# Recognition of AlgF by a helical minibinder

The target was AlgF, an alginate biosynthesis protein from Pseudomonas; the sequence used may represent one domain of it.

Target sequence: MAEPPFKNKQKALVRVQNLSGSKLTLKTADGKTDVVKDVGPQSHGDREINPVKVNLALFDGSKKVSDLKPLTLARGEVVCLYVTGSGGKLAPVWVKRPVKAD

Starting minibinder, 92 residues: SLKEDLVLVFAPNASVGAQVLARFASQFSRRDIRRLRRRALRAKREHNREELRAARADGKNSRRKRRRLRRSYRRDMRLIRRVLRRAYRRAN

Co-folded model of the target and the binder:
Amino acid sequence: MAEPPFKNKQKALVRVQNLSGSKLTLKTADGKTDVVKDVGPQSHGDREINPVKVNLALFDGSKKVSDLKPLTLARGEVVCLYVTGSGGKLAPVWVKRPVKAD
Amino acid sequence: SLKEDLVLVFAPNASVGAQVLARFASQFSRRDIRRLRRRALRAKREHNREELRAARADGKNSRRKRRRLRRSYRRDMRLIRRVLRRAYRRAN
């Protein structure tokens, strides 16, 4: 499995590793902003975002299927969301990797 | 790396860790699995200590929460050992 493509170390990188059977989009919890869009089953997606505290949720289309714990992102940080389970019972787990020196 | 991530997944949720391991098992040698076992068990133990510390600070329901955490910890350690033994047997 390739490491996430991380260009701008002034941002944080968010990866979704979708091991569920549903196509999922990681959005802000209000549903208004896509963070990592259209991650298919057994697939992954990545996005660089500004290092902020953010409330995120998983969506199947327009339907929220899982709220996630609030996440605080630091510059240069890589966070990976591992998602298992199915439709009504997804099991998401955040992994924060330590910030690496360049 | 996936190998480092998996240690960090097993700690808060052993069941999710088991599913991630199963999905990516072909990427792990027997040496990788031995190393993962040692590190995942250590990480789970540290995670449990943190949870027990938080439960002690919670006051009124502290004893009930600690008993529940200890039972869960024992169950999760058994699961971690079982899935890693299975993966080891299947690895080249």
């Amino acid at each position: 499995m390739a490491e996430p493509p991380f260009k701008n170390k002034q941002k944080a990188l968010v990866r979704v590793q979708n091991l569920s059977g549903s196509k999922l989009t990681l959005k802000t919890a209000d549903g208004k902003t896509d963070v990592v869009k259209d991650v298919g089953p057994q697939s992954h997606g990545d996005r660089e975002i500004n290092p902020v505290k953010v409330n995120l949720a998983l969506f199947d289309g327009s339907k929220k299927v899982s709220d996630l714990k609030p996440l605080t992102l630091a510059r240069g940080e890589v966070v990976c969301l591992y998602v298992t389970g199915s439709g009504g019972k997804l099991a998401p787990v955040w992994v924060k990797r330590p910030v690496k020196a360049d | 790396s996936l190998k480092e991530d998996l240690v960090l997944v097993f700690a808060p949720n052993a069941s999710v860790g088991a599913q991630v391991l199963a999905r990516f098992a072909s990427q792990f040698s027997r040496r990788d699995i031995r190393r993962l076992r040692r590190r995942a068990l250590r990480a789970k133990r540290e995670h449990n200590r943190e949870e027990l510390r938080a439960a002690r600070a919670d006051g009124k329901n502290s004893r009930r929460k600690r008993r529940r955490l200890r039972r869960s910890y024992r169950r999760d350690m058994r699961l971690i050992r079982r899935v890693l033994r299975r993966a080891y047997r299947r690895a080249n």

The site was a face of AlgF formed mainly by strands, which presented Y82, V93 and V95 alongside the polar Q17, Q42 and T84. Loops contributed M1, L19 and the basic K69 and R97. In the starting design, the binder's first helix lay against target Y82, V95 and R97, while its second ran past V93, T84 and L19 to the target's N terminus.

Nothing here was measured in a laboratory: both the structures and the effects on binding are computational predictions. Each variant was built on the template, meaning the best design up to that point, and compared with it. All mutations were in the binder.

## The first helix and its flanking loops

The first variant was S1N/D5L. Binder S1 had only grazed target E3 and R97, whereas D5 lay against Y82, V95 and R97, with a hydrogen bond to the tyrosine and a salt bridge to the arginine. Predicted binding was much weaker, and no reliable pose emerged. Leucine can make neither polar bond, a plausible cause, although this pair did not separate the two mutations.

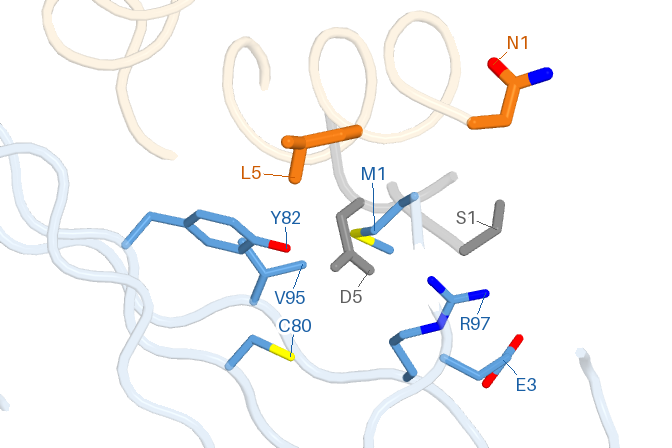
S1N/D5L near target E3, Y82, V95 and R97, with old side chains in gray, new ones in orange and target residues in blue. Throughout, dashed lines are the polar contacts of just the one model drawn; the discussion ignores those that don't recur across predictions.

L2F/N13F placed aromatic rings where L2 had rested on target M1 and the loop residue N13 had brushed V93. The modelled interaction became far weaker. The complex was too uncertain to assign contacts, so crowding by either ring remained a conjecture.

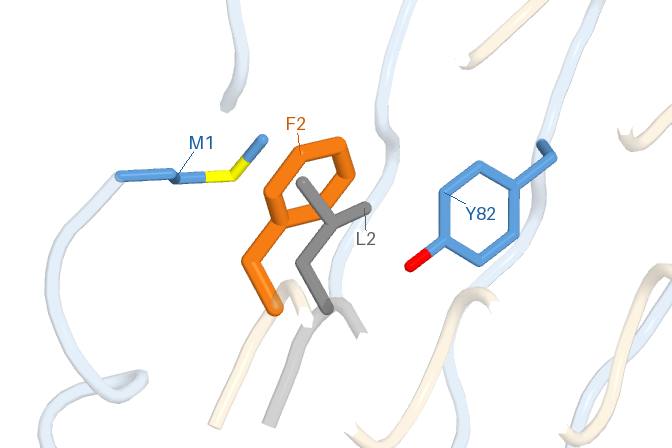
L2F with target M1 and Y82.

L8E introduced a carboxylate in place of a leucine that leaned on target V95. Predicted binding was essentially unchanged, and the template was retained. E8 still touched V95, probably through its methylene groups, which suggested that this contact did not require a wholly nonpolar residue.

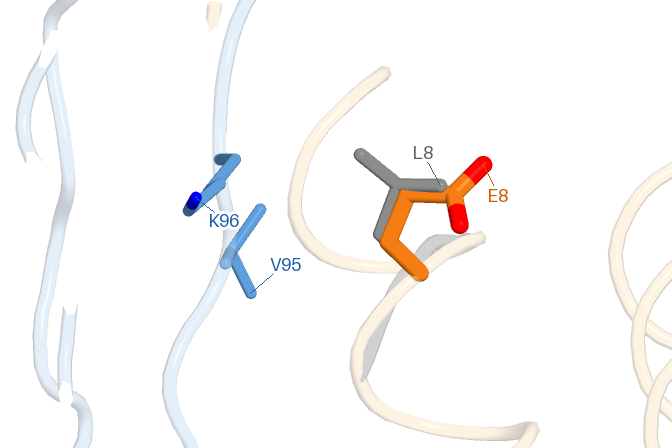
L8E beside target V95 and K96.

## The second helix

V16M/R23W enlarged two side chains. Binder V16 had contacted target V93, and R23 had lain along L19 while hydrogen bonding to Q42. This variant was expected to be a much weaker binder, and it could not be placed with confidence. The added bulk may have kept the helix from seating, but neither mutation could be singled out.

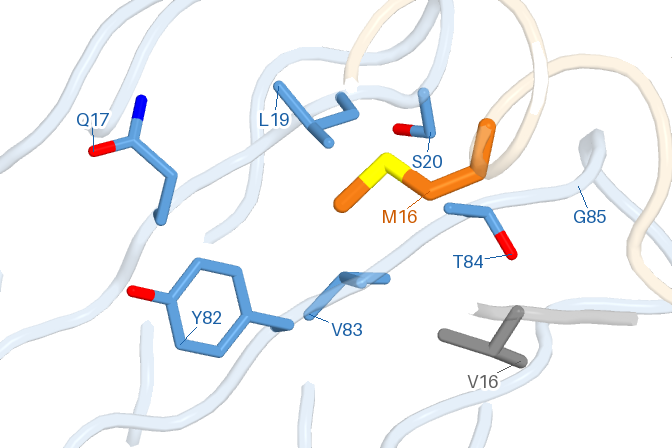
V16M, overlaid on the template's pose, near target L19, Y82 and T84.

R23Y/F24Y replaced the same arginine together with F24, whose ring met target M1, Q17 and L19. The pair was expected to hurt binding severely. With no dependable pose, the cause was unclear: a rigid ring might fit poorly at 23, or the added hydroxyl at 24 might be buried without a partner.

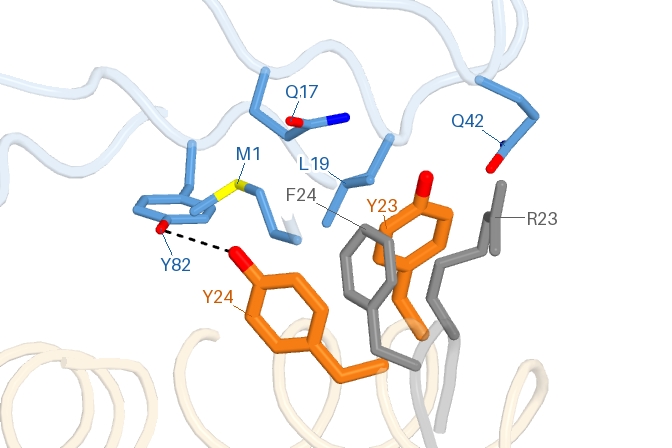
R23Y/F24Y among target M1, Q17, L19 and Q42.

## The two ends of the first helix

In L2M/P12Q, the residues replaced were the leucine against target M1 and a proline that scarcely reached V93. The modelled interaction grew stronger, and this variant became the template. Binder Q12 settled against V93 and hydrogen bonded to the backbone of target W94, while M2 only skimmed Y82 and R97. Elsewhere, binder F24 lost touch with target M1 and Q17, and Q27 lost its hydrogen bond to the M1 backbone. Glutamine's reach and polar tip offered a likely explanation for the net gain, though the methionine may have contributed.

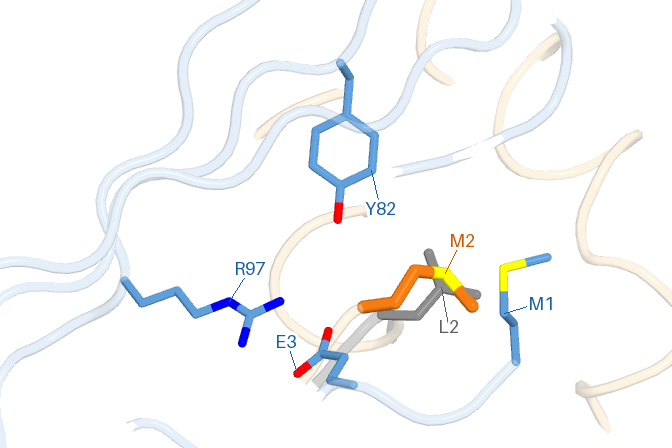
L2M with target M1, E3, Y82 and R97.

S1M/D5I put hydrophobic residues in place of the lightly engaged S1 and of D5, the partner of target Y82, V95 and R97. Predicted binding fell far below that of the new template, and no credible arrangement was found. Isoleucine, like leucine, would leave the tyrosine hydroxyl and the arginine without their carboxylate partner.

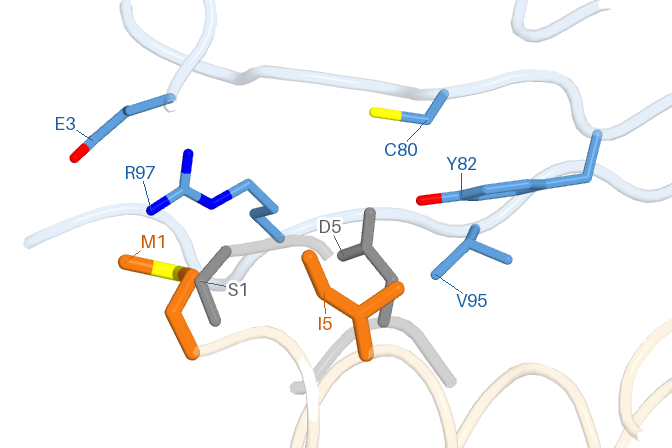
S1M/D5I near target E3, Y82, V95 and R97.

S1A/D5P altered the same positions, the serine near target E3 and the aspartate bonded to Y82 and R97. The modelled interaction was again much weaker, with the binder's position unresolved. Proline lacks the charge and may also have distorted the start of the helix.

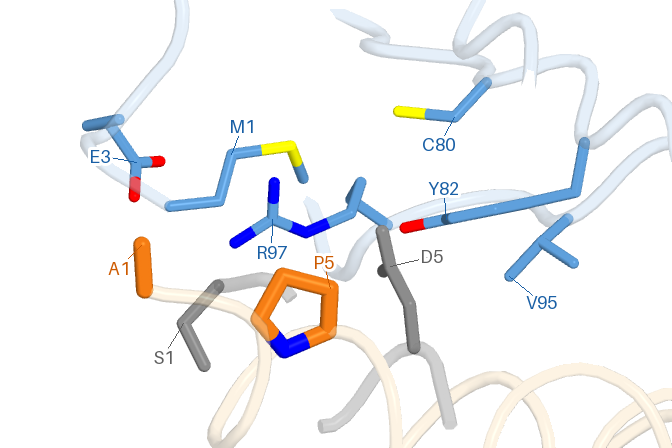
S1A/D5P with target E3, Y82, V95 and R97.

## The patch around target L19

R23S shortened an arginine that, in this template, hydrogen bonded to target Q42. The mutation was expected to help binding and was carried forward. S23 gave up that bond but nestled against target L19, and binder F24 regained contact with Q17. A small residue probably let the helix sit more comfortably on this patch. A hydrogen bond from a long, flexible side chain can be worth little once the costs of ordering and desolvating it are paid.

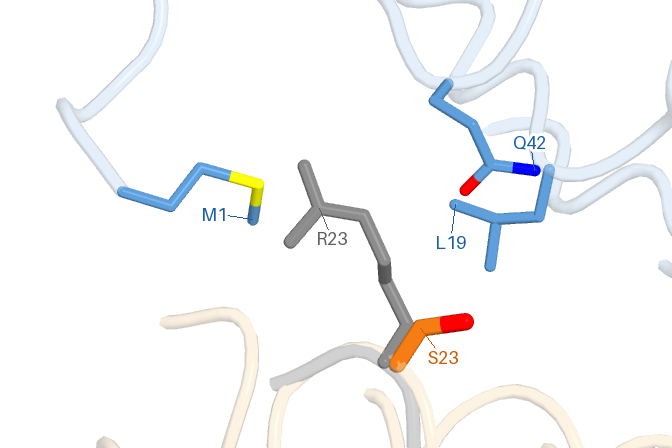
R23S near target M1, L19 and Q42.

V20A/F24A trimmed the valine that spanned target L19 and Y82 and the phenylalanine that covered M1, Q17 and L19. Much weaker binding was predicted. A20 made only glancing contact with L19 and T84, and A24 had no lasting partner. Binder V9 gained contact with target V95 and Q19 a hydrogen bond to T84, but D5 lost its packing against R97, Q12 its bond to W94, and S23 its contact with L19. Removing so much nonpolar surface apparently unsettled both helices.

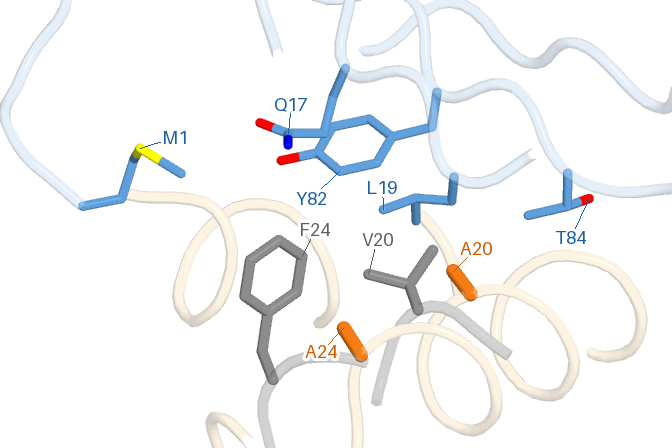
V20A/F24A facing target M1, Q17, L19, Y82 and T84.

## The strand surface at V93 and V95

Q12E/V16A changed two binder residues that touched target V93, the glutamine also being bonded to the W94 backbone. The result was expected to be a stronger binder and took over as the template. E12 stayed against V93 and exchanged the backbone bond for a salt bridge with target K69. A16 lightly touched T84, A91 and V93, and binder Q19 gained a hydrogen bond to the backbone of G85. Charge pairing and a closer approach allowed by alanine could both have helped; their shares were not separated.

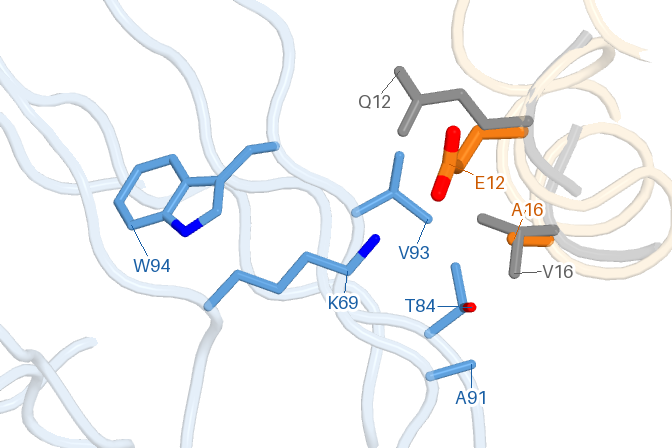
Q12E/V16A with target K69, T84, A91, V93 and W94.

L8F offered target V95 an aromatic ring instead of leucine. The modelled interaction was about as strong as before, so L8 stayed. F8 kept the V95 contact, and binder M2 came to rest on target Y82. Since glutamate had also been tolerated, position 8 probably lay at a forgiving edge of the interface.

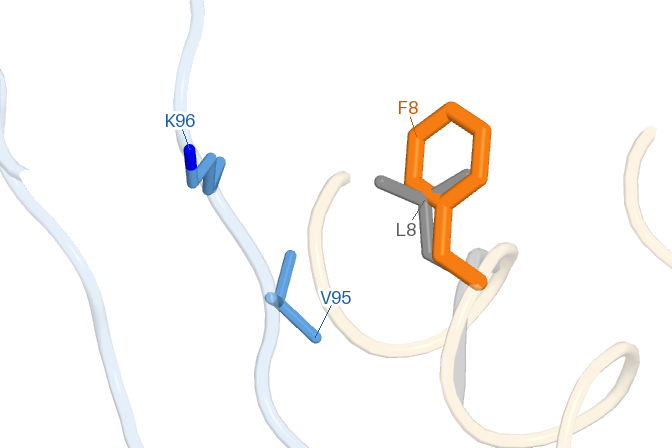
L8F next to target V95 and K96.

## Around target Y82 and R97

D5L, made alone, removed the aspartate that touched target V95 and bonded to Y82 and R97. Predicted binding was far weaker, and no trustworthy pose remained. This mutation was therefore sufficient by itself for a large loss, presumably because nonpolar contact could not replace the carboxylate's interactions.

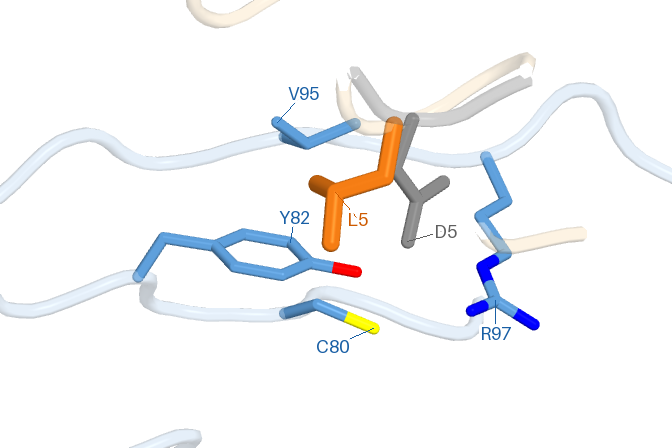
D5L, superposed on the template's pose, with target C80, Y82, V95 and R97.

L8F/V20A combined the ring at the target V95 contact with a shortening of the valine against L19 and Y82. The modelled interaction weakened sharply and yielded no convincing complex. Because L8F alone had been neutral on this template, V20A was the likely cause. Alanine probably left unfilled space between the two target side chains.

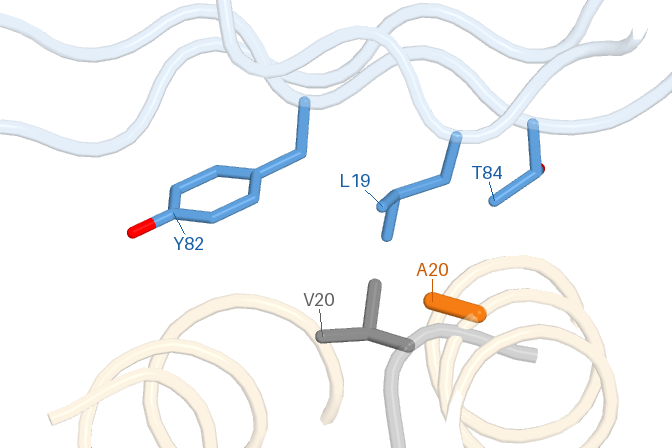
V20A with target L19, Y82 and T84.

D5E/Q19I lengthened the acid paired with target Y82 and R97, and replaced a glutamine that lay on T84 and bonded to the G85 backbone. A much weaker binder was expected from this pair. Yet E5 reproduced the aspartate's contacts, salt bridge included, and I19 still touched T84, losing only the bond to G85. The contacts did not readily explain so large a drop, since earlier templates had also lacked that bond. Strain from the longer acid, or a nonpolar group beside polar backbone, may have contributed.

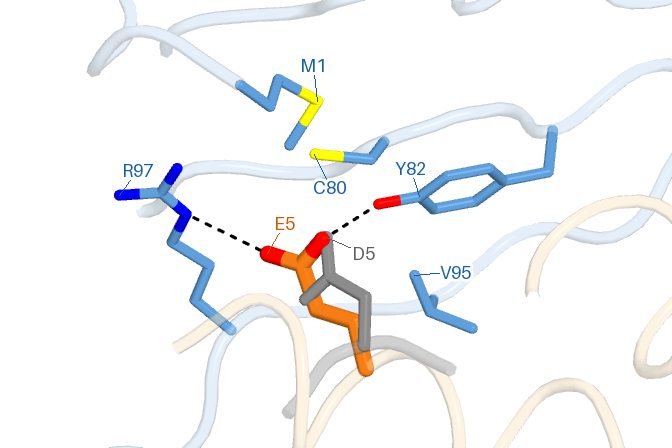
D5E with target Y82, V95 and R97.

D5E/V20Y enlarged both the aspartate at target Y82 and R97 and the valine at L19 and Y82. Predicted binding was greatly weakened, with no well-defined pose. Tyrosine may have overfilled the valine's space, but the glutamate could also have been responsible.

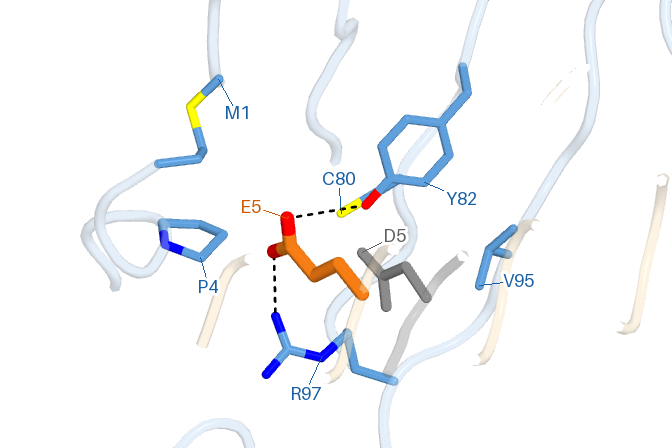
D5E near target M1, P4, Y82, V95 and R97.

D5K/L8H reversed the charge that faced target R97 and Y82 and put histidine at the leucine's contact with V95. These mutations were expected to hurt binding badly, and the binder's placement became uncertain. Repulsion between lysine and R97 seemed the likelier cause, given the earlier tolerance at position 8.

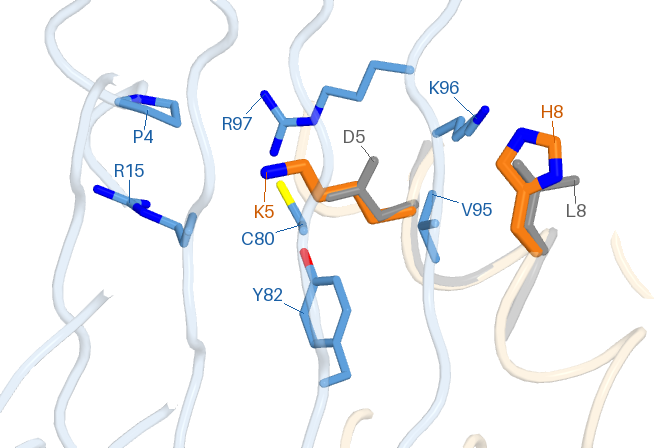
D5K/L8H, laid onto the template's pose, near target Y82, V95, K96 and R97.

D5N converted the carboxylate bonded to target Y82 and R97 into a neutral amide of nearly the same shape. The modelled interaction was much weaker. N5 hydrogen bonded to both residues and still touched Y82 and V95, but the salt bridge and the packing against R97 were gone. Shape and hydrogen bonding thus appeared insufficient without the negative charge.

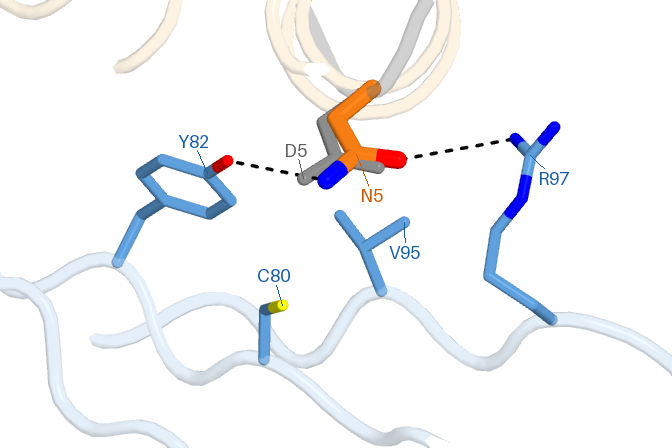
D5N with target C80, Y82, V95 and R97.

## The interface as a whole

The best design was the template that emerged from Q12E/V16A, differing from the start by L2M/P12E/V16A/R23S. Its predicted binding was far stronger than that of the starting design, and its interface was modelled with confidence.

Final sequence: SMKEDLVLVFAENASAGAQVLASFASQFSRRDIRRLRRRALRAKREHNREELRAARADGKNSRRKRRRLRRSYRRDMRLIRRVLRRAYRRAN

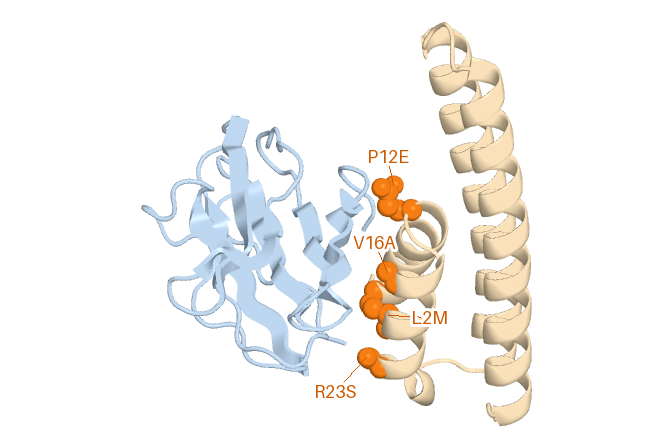
The whole final complex, with the target in pale blue, the binder in pale orange and side chains that differ from the start as orange spheres.

The predictions favored, above all, aspartate at binder position 5, pairing with target R97 and hydrogen bonding to Y82. Every variant that replaced it had much weaker predicted binding, although glutamate, which kept the charge, was tried only alongside other mutations. They also favored a nonpolar core, with V20 between target L19 and Y82, supported by V9 against Y82 and V93 and by F24 over M1, Q17 and L19.

Around this core, the favored arrangement had an acid at 12 reaching target K69, small residues at 16 and 23, methionine at 2 against target M1, and glutamines at 19 and 27 bonding to the backbone of G85 and M1. Of these, only serine at 23 was tested in isolation. Position 8 accepted leucine, glutamate or phenylalanine against V95. The predictions argued against a neutral or positive residue at 5, against shrinking V20 and, less conclusively, against adding bulk along the contact face of the second helix.